Engineer: The target is an ADF-H domain-containing protein from Pichiaceae, and the site is a helical surface with neighbouring loops. The binder is a nanobody.

Target sequence: MSQSICKIPSTTKQQLRKFRLTPIKQSTTTIPTQLYKIDKEQELQLDESLDLENFDDLAEELPDNSPCYILMNYGYTKPDGRFVSPLVGIYWRPDTARGEAKMLYAGAVELFKKEVGCNMWLECSDEDEIPDLKAEIEK

Starting nanobody: EVQLVESGGGLVQPGRSLTLSCAASGFPVNTMLMGWYRQAPGKQRELVAAIDGDHPHYADSVKGRFTISRDNAKNSIYLQMNSLRPEDTALYYCAALDVRVGNLYWGQGTQVTVSS

The predicted pose of the binder on its target:
Amino acid sequence: MSQSICKIPSTTKQQLRKFRLTPIKQSTTTIPTQLYKIDKEQELQLDESLDLENFDDLAEELPDNSPCYILMNYGYTKPDGRFVSPLVGIYWRPDTARGEAKMLYAGAVELFKKEVGCNMWLECSDEDEIPDLKAEIEK
Amino acid sequence: EVQLVESGGGLVQPGRSLTLSCAASGFPVNTMLMGWYRQAPGKQRELVAAIDGDHPHYADSVKGRFTISRDNAKNSIYLQMNSLRPEDTALYYCAALDVRVGNLYWGQGTQVTVSS
């Protein structure tokens, strides 16, 4: 399991670095979110950049029949009053994805994790799990 | 423990055929998504073929030339490679995906070299 099955283009690496390094202020009211896909050439690409109003709105953006990797700058205030903004990675892997896509994304997930360096890594197979992810992030 | 052992690689001339085999142990092959990947020198490992139940999928570069199959009785999958080209030269890996937990397992690889 040590070998990568996709390539991350330099443009994608630049987009990841910019996203990772962008600070989130307490005054920020949205959740910066990026969806990544592996294209036909087996290269990892930024698919969408979103500013979600609520964490639960993520469910509406997930592809029904394809995996994807999700990156979020999730700023929130802890019960003790501290503001934190963890970089959260989420592997969306629905059972309804085609077999070849399941294999492709499973084979590339460690490459994505290594390149991004998320504070947290979570996995999700069903939109109904989204509230549990929010709770896990805010623990 | 899951193990995958590839065999059947070798040196062949362009236009010839070769059959790769992957013997699985530790699980029935019909319970996982099975596939073949290849990695040429200096390139990323790429999906060549996969079989999901009885539904095969092929990379565009091999469609019409390669055939994946499964033999549940021998707990094995195969890759029939016809009309081989120099660009098919690579280390070929068997892969198994346990979709329940998302784990992808690899064999050690078998070398295919297509050269005159």

Analyst: Every structure and outcome here reflects a computed view of the interface rather than a measurement. Numbering runs sequentially along each chain, without an antibody scheme. The binder's L33 in CDR1 and L97 in CDR3 both rest on target K102 and M103, while H57 in CDR2 meets target E100. Framework residues reach the target's N-terminal loop.

Engineer: Are L33F, G35R and G102R together favourable for binding?

Analyst: No, they are predicted to be very unfavourable. Binder L33 covers target G99, K102 and M103, while the glycines, in CDR1 and CDR3, only graze the target. This candidate has no reliable placement. Crowding by three larger side chains is plausible, but none can be blamed individually.

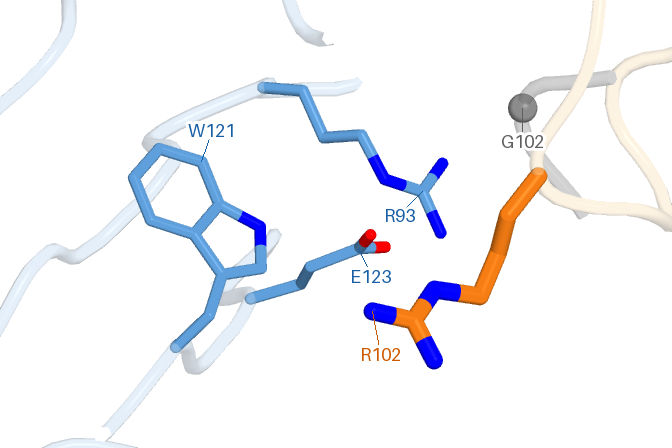
G102R overlaid on the earlier pose near target R93, W121 and E123, with the old side chain gray, the new one orange and target residues blue. Throughout, dashed lines are the polar contacts of just the one model drawn; the description keeps to bonds found in a majority of the models.

Engineer: Does a candidate with L33D, A50P and L104K retain, exceed or fall short of the running best's binding?

Analyst: It falls far short in the prediction, with no dependable bound arrangement. Charges replace binder leucines that lie against target M103 and A106, and proline enters CDR2 beside M103. Burying charge and constraining the backbone could both be costly.

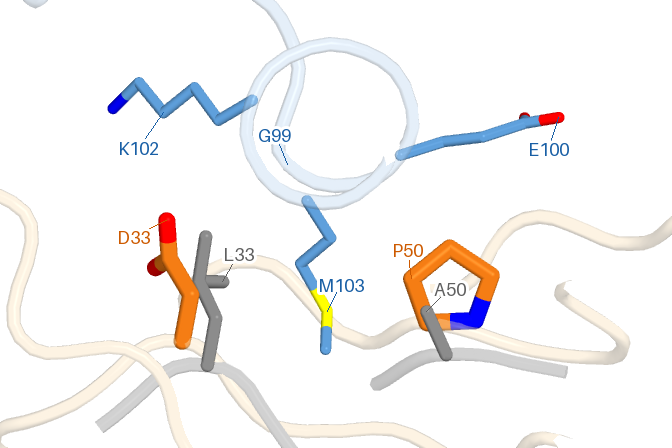
L33D and A50P with target G99, E100, K102 and M103.

Engineer: Does the L97N candidate hold on more tightly?

Analyst: Seemingly not; its modelled grip loosens sharply. Binder L97 lies across target K102, M103 and A106, and with asparagine the placement becomes uncertain. Since this change comes alone, it suggests that the patch needs a hydrophobic partner.

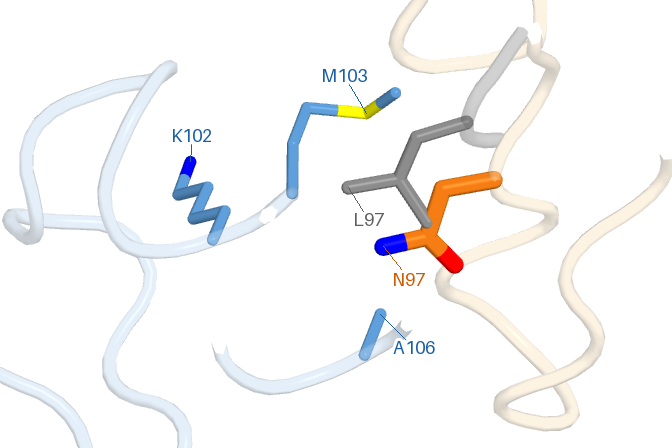
L97N with target K102, M103 and A106.

Engineer: What's the likely effect of L33I?

Analyst: A predicted gain in binding, making this the running best. Isoleucine meets the same target G99, K102 and M103, and its earlier branching may fit them better. Elsewhere, binder H57 gains a hydrogen bond to target E100, while binder L97 loses touch with target A106.

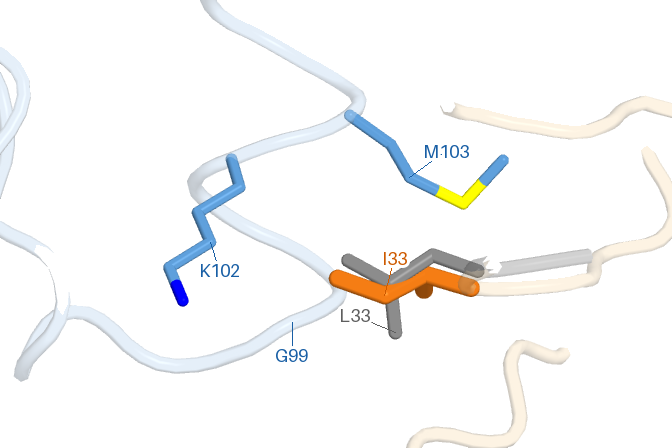
L33I with target G99, K102 and M103.

Engineer: If we make A50P, L97E and R100G, do we lose affinity?

Analyst: Yes, predicted affinity falls steeply. Binder residue 97 leaves target K102 and M103 for A106, while P50 still meets target E100 and G100 still skims target R93. Some contacts form elsewhere, but hydrogen bonds from binder R45 to target Q42 and binder H57 to target E100 disappear. Losing the leucine may matter, though it is not isolated here.

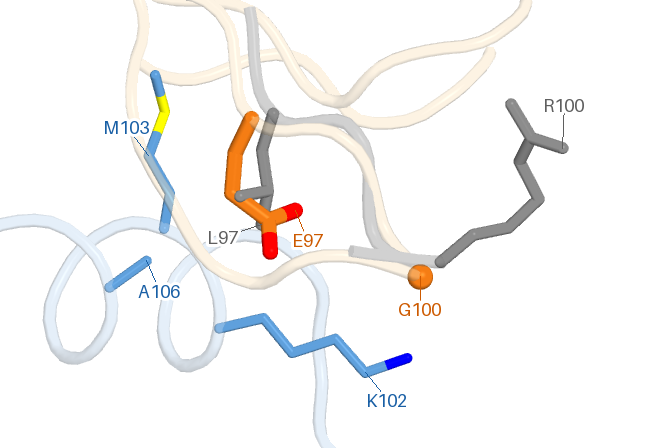
L97E and R100G with target K102, M103 and A106.

Engineer: Could L97E with G102Y give a tighter hold?

Analyst: No, a much looser hold is expected, and no clear binding position emerges. Glutamate again replaces the leucine covering target K102 and M103, while tyrosine adds bulk where glycine brushes target R93 and A106. Either could contribute.

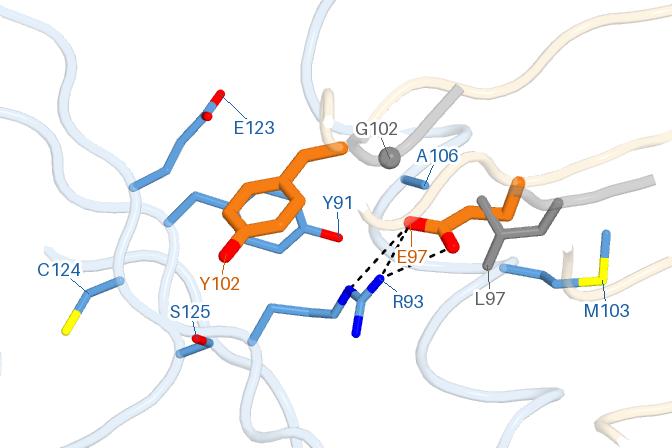
L97E and G102Y with target residues including Y91, R93, M103 and A106.

Engineer: Is V101I a favourable change?

Analyst: It is predicted to be neutral, so the running best stands. Both side chains at this CDR3 position only graze target R93, so the extra carbon probably has little to touch. Binder L47 loses its backbone hydrogen bond to target Q42 without evident cost.

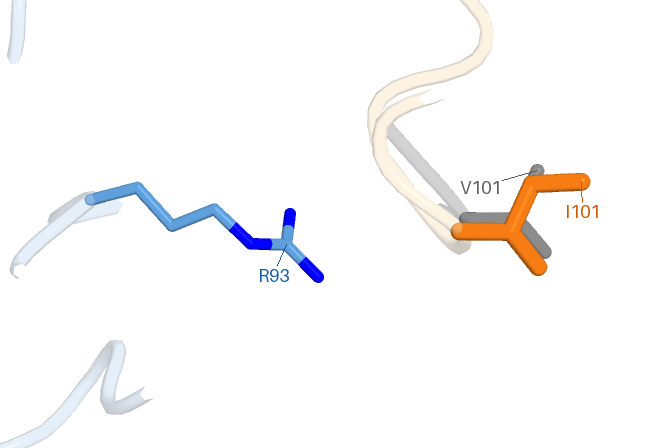
V101I with target R93.

Engineer: Does H57D match, exceed or fall short of the running best?

Analyst: Its computed binding falls short. Histidine hydrogen-bonds to target E100, whereas aspartate puts a negative charge beside that glutamate. The lost bond and repulsion seem to outweigh new salt bridges from binder D57 to target R98 and binder D52 to target K102.

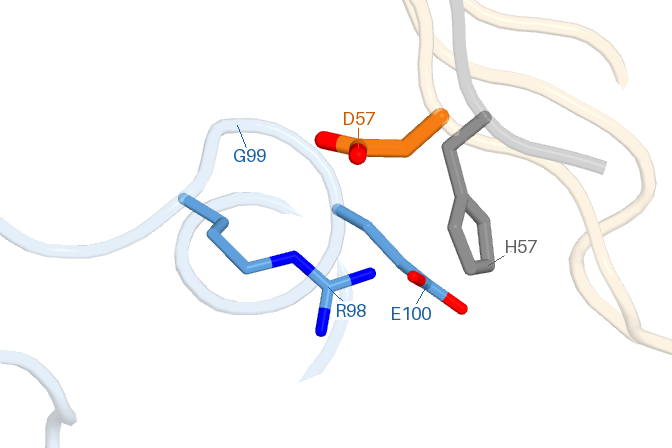
H57D with target R98, G99 and E100.

Engineer: Does a candidate with H57Q and R100W grip more tightly?

Analyst: Seemingly not; its predicted grip loosens. Glutamine hydrogen-bonds to the backbone of target E100 but lacks histidine's packing there, while binder W100 gains a backbone hydrogen bond to target R93. The histidine ring may be missed, although the two effects cannot be separated.

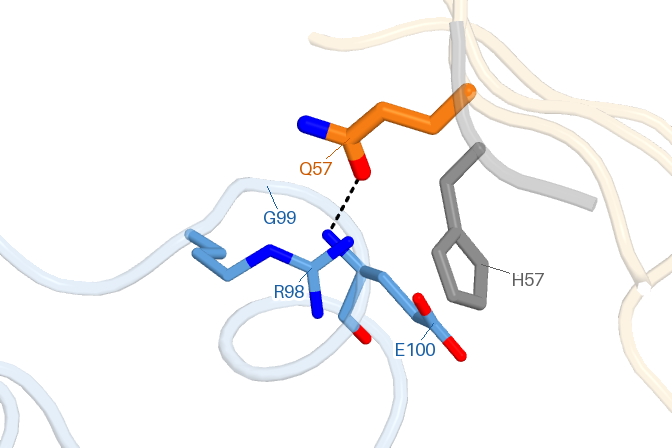
H57Q with target R98, G99 and E100.

Engineer: What are I33Y, G35S and L97N likely to do?

Analyst: A large loss in binding is predicted, with no trustworthy placement. All three positions face target M103, so added bulk and polarity may spoil the fit around it. L97N is already damaging alone in the starting design, leaving the other changes' roles unclear.

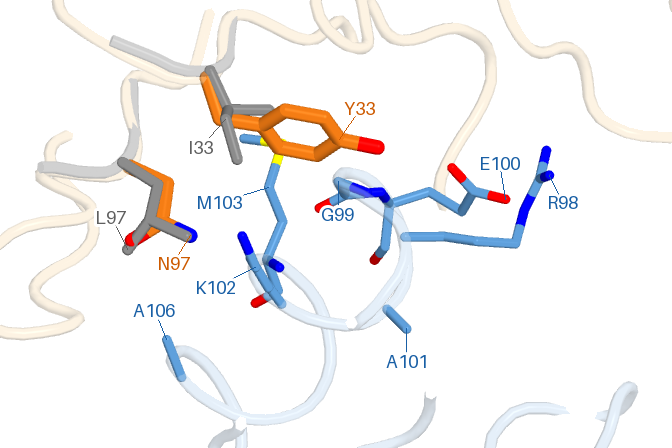
I33Y and L97N overlaid on the earlier pose, with target R98 through M103 and A106.

Engineer: Do A50V and V101T cost us affinity?

Analyst: No, predicted affinity rises, and this becomes the running best. Binder V50 keeps alanine's contact with target E100 and also reaches M103, while binder L97 regains target A106. Binder T101 only skims target R93, as valine does. Fuller packing is a plausible reason, but the gain belongs to the pair.

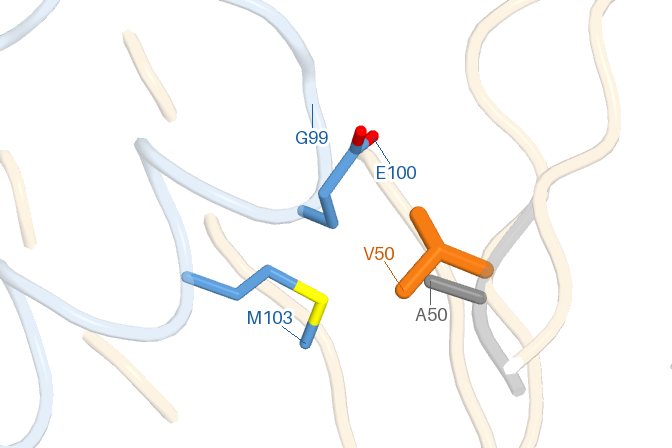
A50V with target G99, E100 and M103.

Engineer: Could H57Y and A95F tighten the hold?

Analyst: No, the modelled hold is far looser, and the binder's position is unresolved. Tyrosine replaces the histidine bonded to target E100, and phenylalanine replaces a small CDR3 residue at the edge of target M103. One or both rings may lack room.

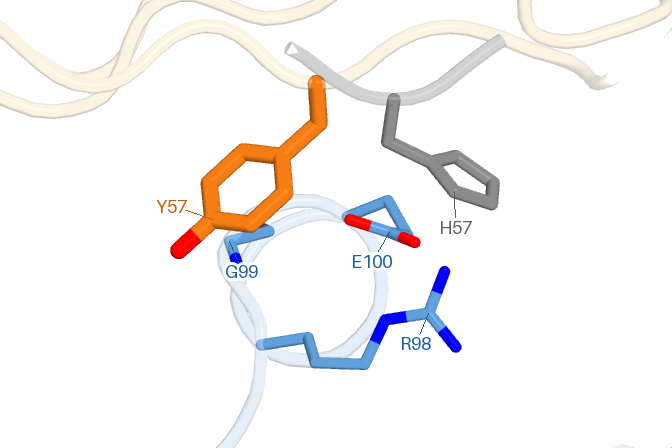
H57Y with target R98, G99 and E100.

Engineer: Would V50A, A59L and V99T be favourable together?

Analyst: Yes, they are predicted to be favourable, giving a new running best. Binder residue 50 gives up target M103, L59 in CDR2 makes a faint new contact with target Q42, and T99 in CDR3 keeps the backbone hydrogen bond to target R93. These contacts do not explain the gain.

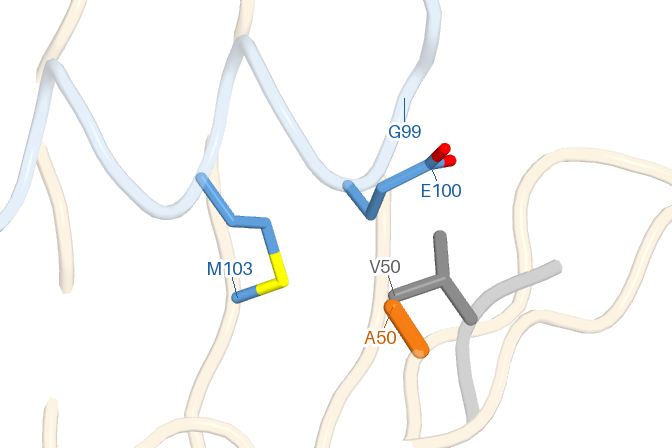
V50A with target G99, E100 and M103.

Engineer: Does A50R retain, exceed or fall short of that binding?

Analyst: It is predicted to fall far short. Arginine trades alanine's packing against target E100 for a salt bridge, but binder H57 loses its hydrogen bond to that glutamate and binder D52 leaves target G99. The long side chain probably disturbs its CDR2 neighbours.

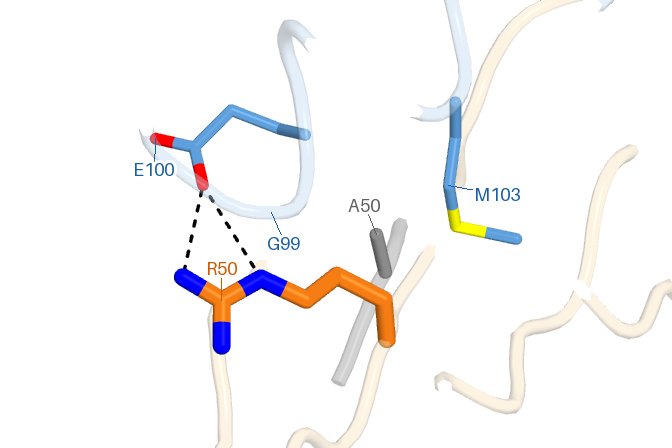
A50R with target G99, E100 and M103.

Engineer: Does the T101V candidate hold on more tightly?

Analyst: Seemingly not; its computed grip stays similar, so T101 remains. Either residue only brushes target R93, and an added contact between binder R45 and target I5 makes no evident difference.

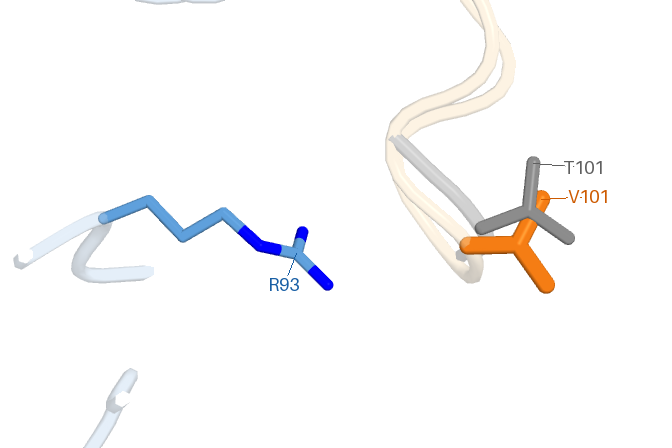
T101V with target R93.

Engineer: Which candidate is best overall?

Analyst: The one carrying L33I, A59L, V99T and V101T. It is predicted to bind far better than the start, with a confidently modelled interface.

Its sequence: EVQLVESGGGLVQPGRSLTLSCAASGFPVNTMIMGWYRQAPGKQRELVAAIDGDHPHYLDSVKGRFTISRDNAKNSIYLQMNSLRPEDTALYYCAALDTRTGNLYWGQGTQVTVSS

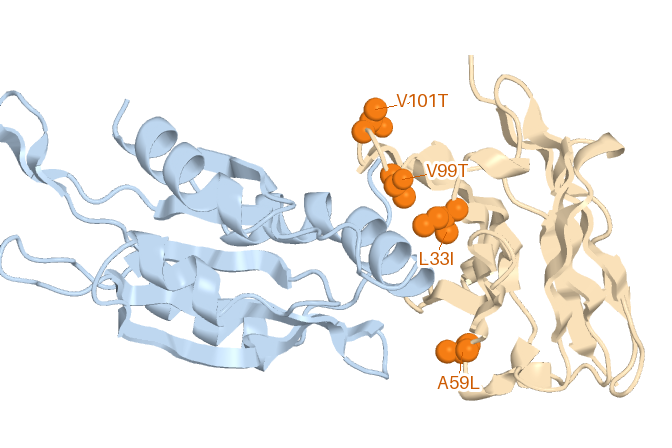
The whole final complex, with the target pale blue, the binder pale orange and side chains that differ from the start as orange spheres.

Engineer: What does this target want from a binder?

Analyst: The predictions favour aliphatic side chains over target K102 and M103, supplied by binder I33 and L97. Beside target E100, they favour histidine at binder position 57, which both packs and hydrogen-bonds, and a small residue such as alanine or valine at 50.

The binder's framework also carries the interface: Y37 and L47 meet the target helix, while Q44, R45 and W106 meet the N-terminal loop. Binder residue 99 makes a backbone hydrogen bond to target R93 as either valine or threonine, and binder position 101 tolerates valine, isoleucine or threonine.

On the binder, the predictions argue against asparagine at 97, aspartate at 57 and arginine at 50, even though the last two form salt bridges. Glutamate at 97, aspartate at 33, proline at 50 and bulky residues at 33, 35, 95 or 102 also look risky, although that evidence comes only from combined changes.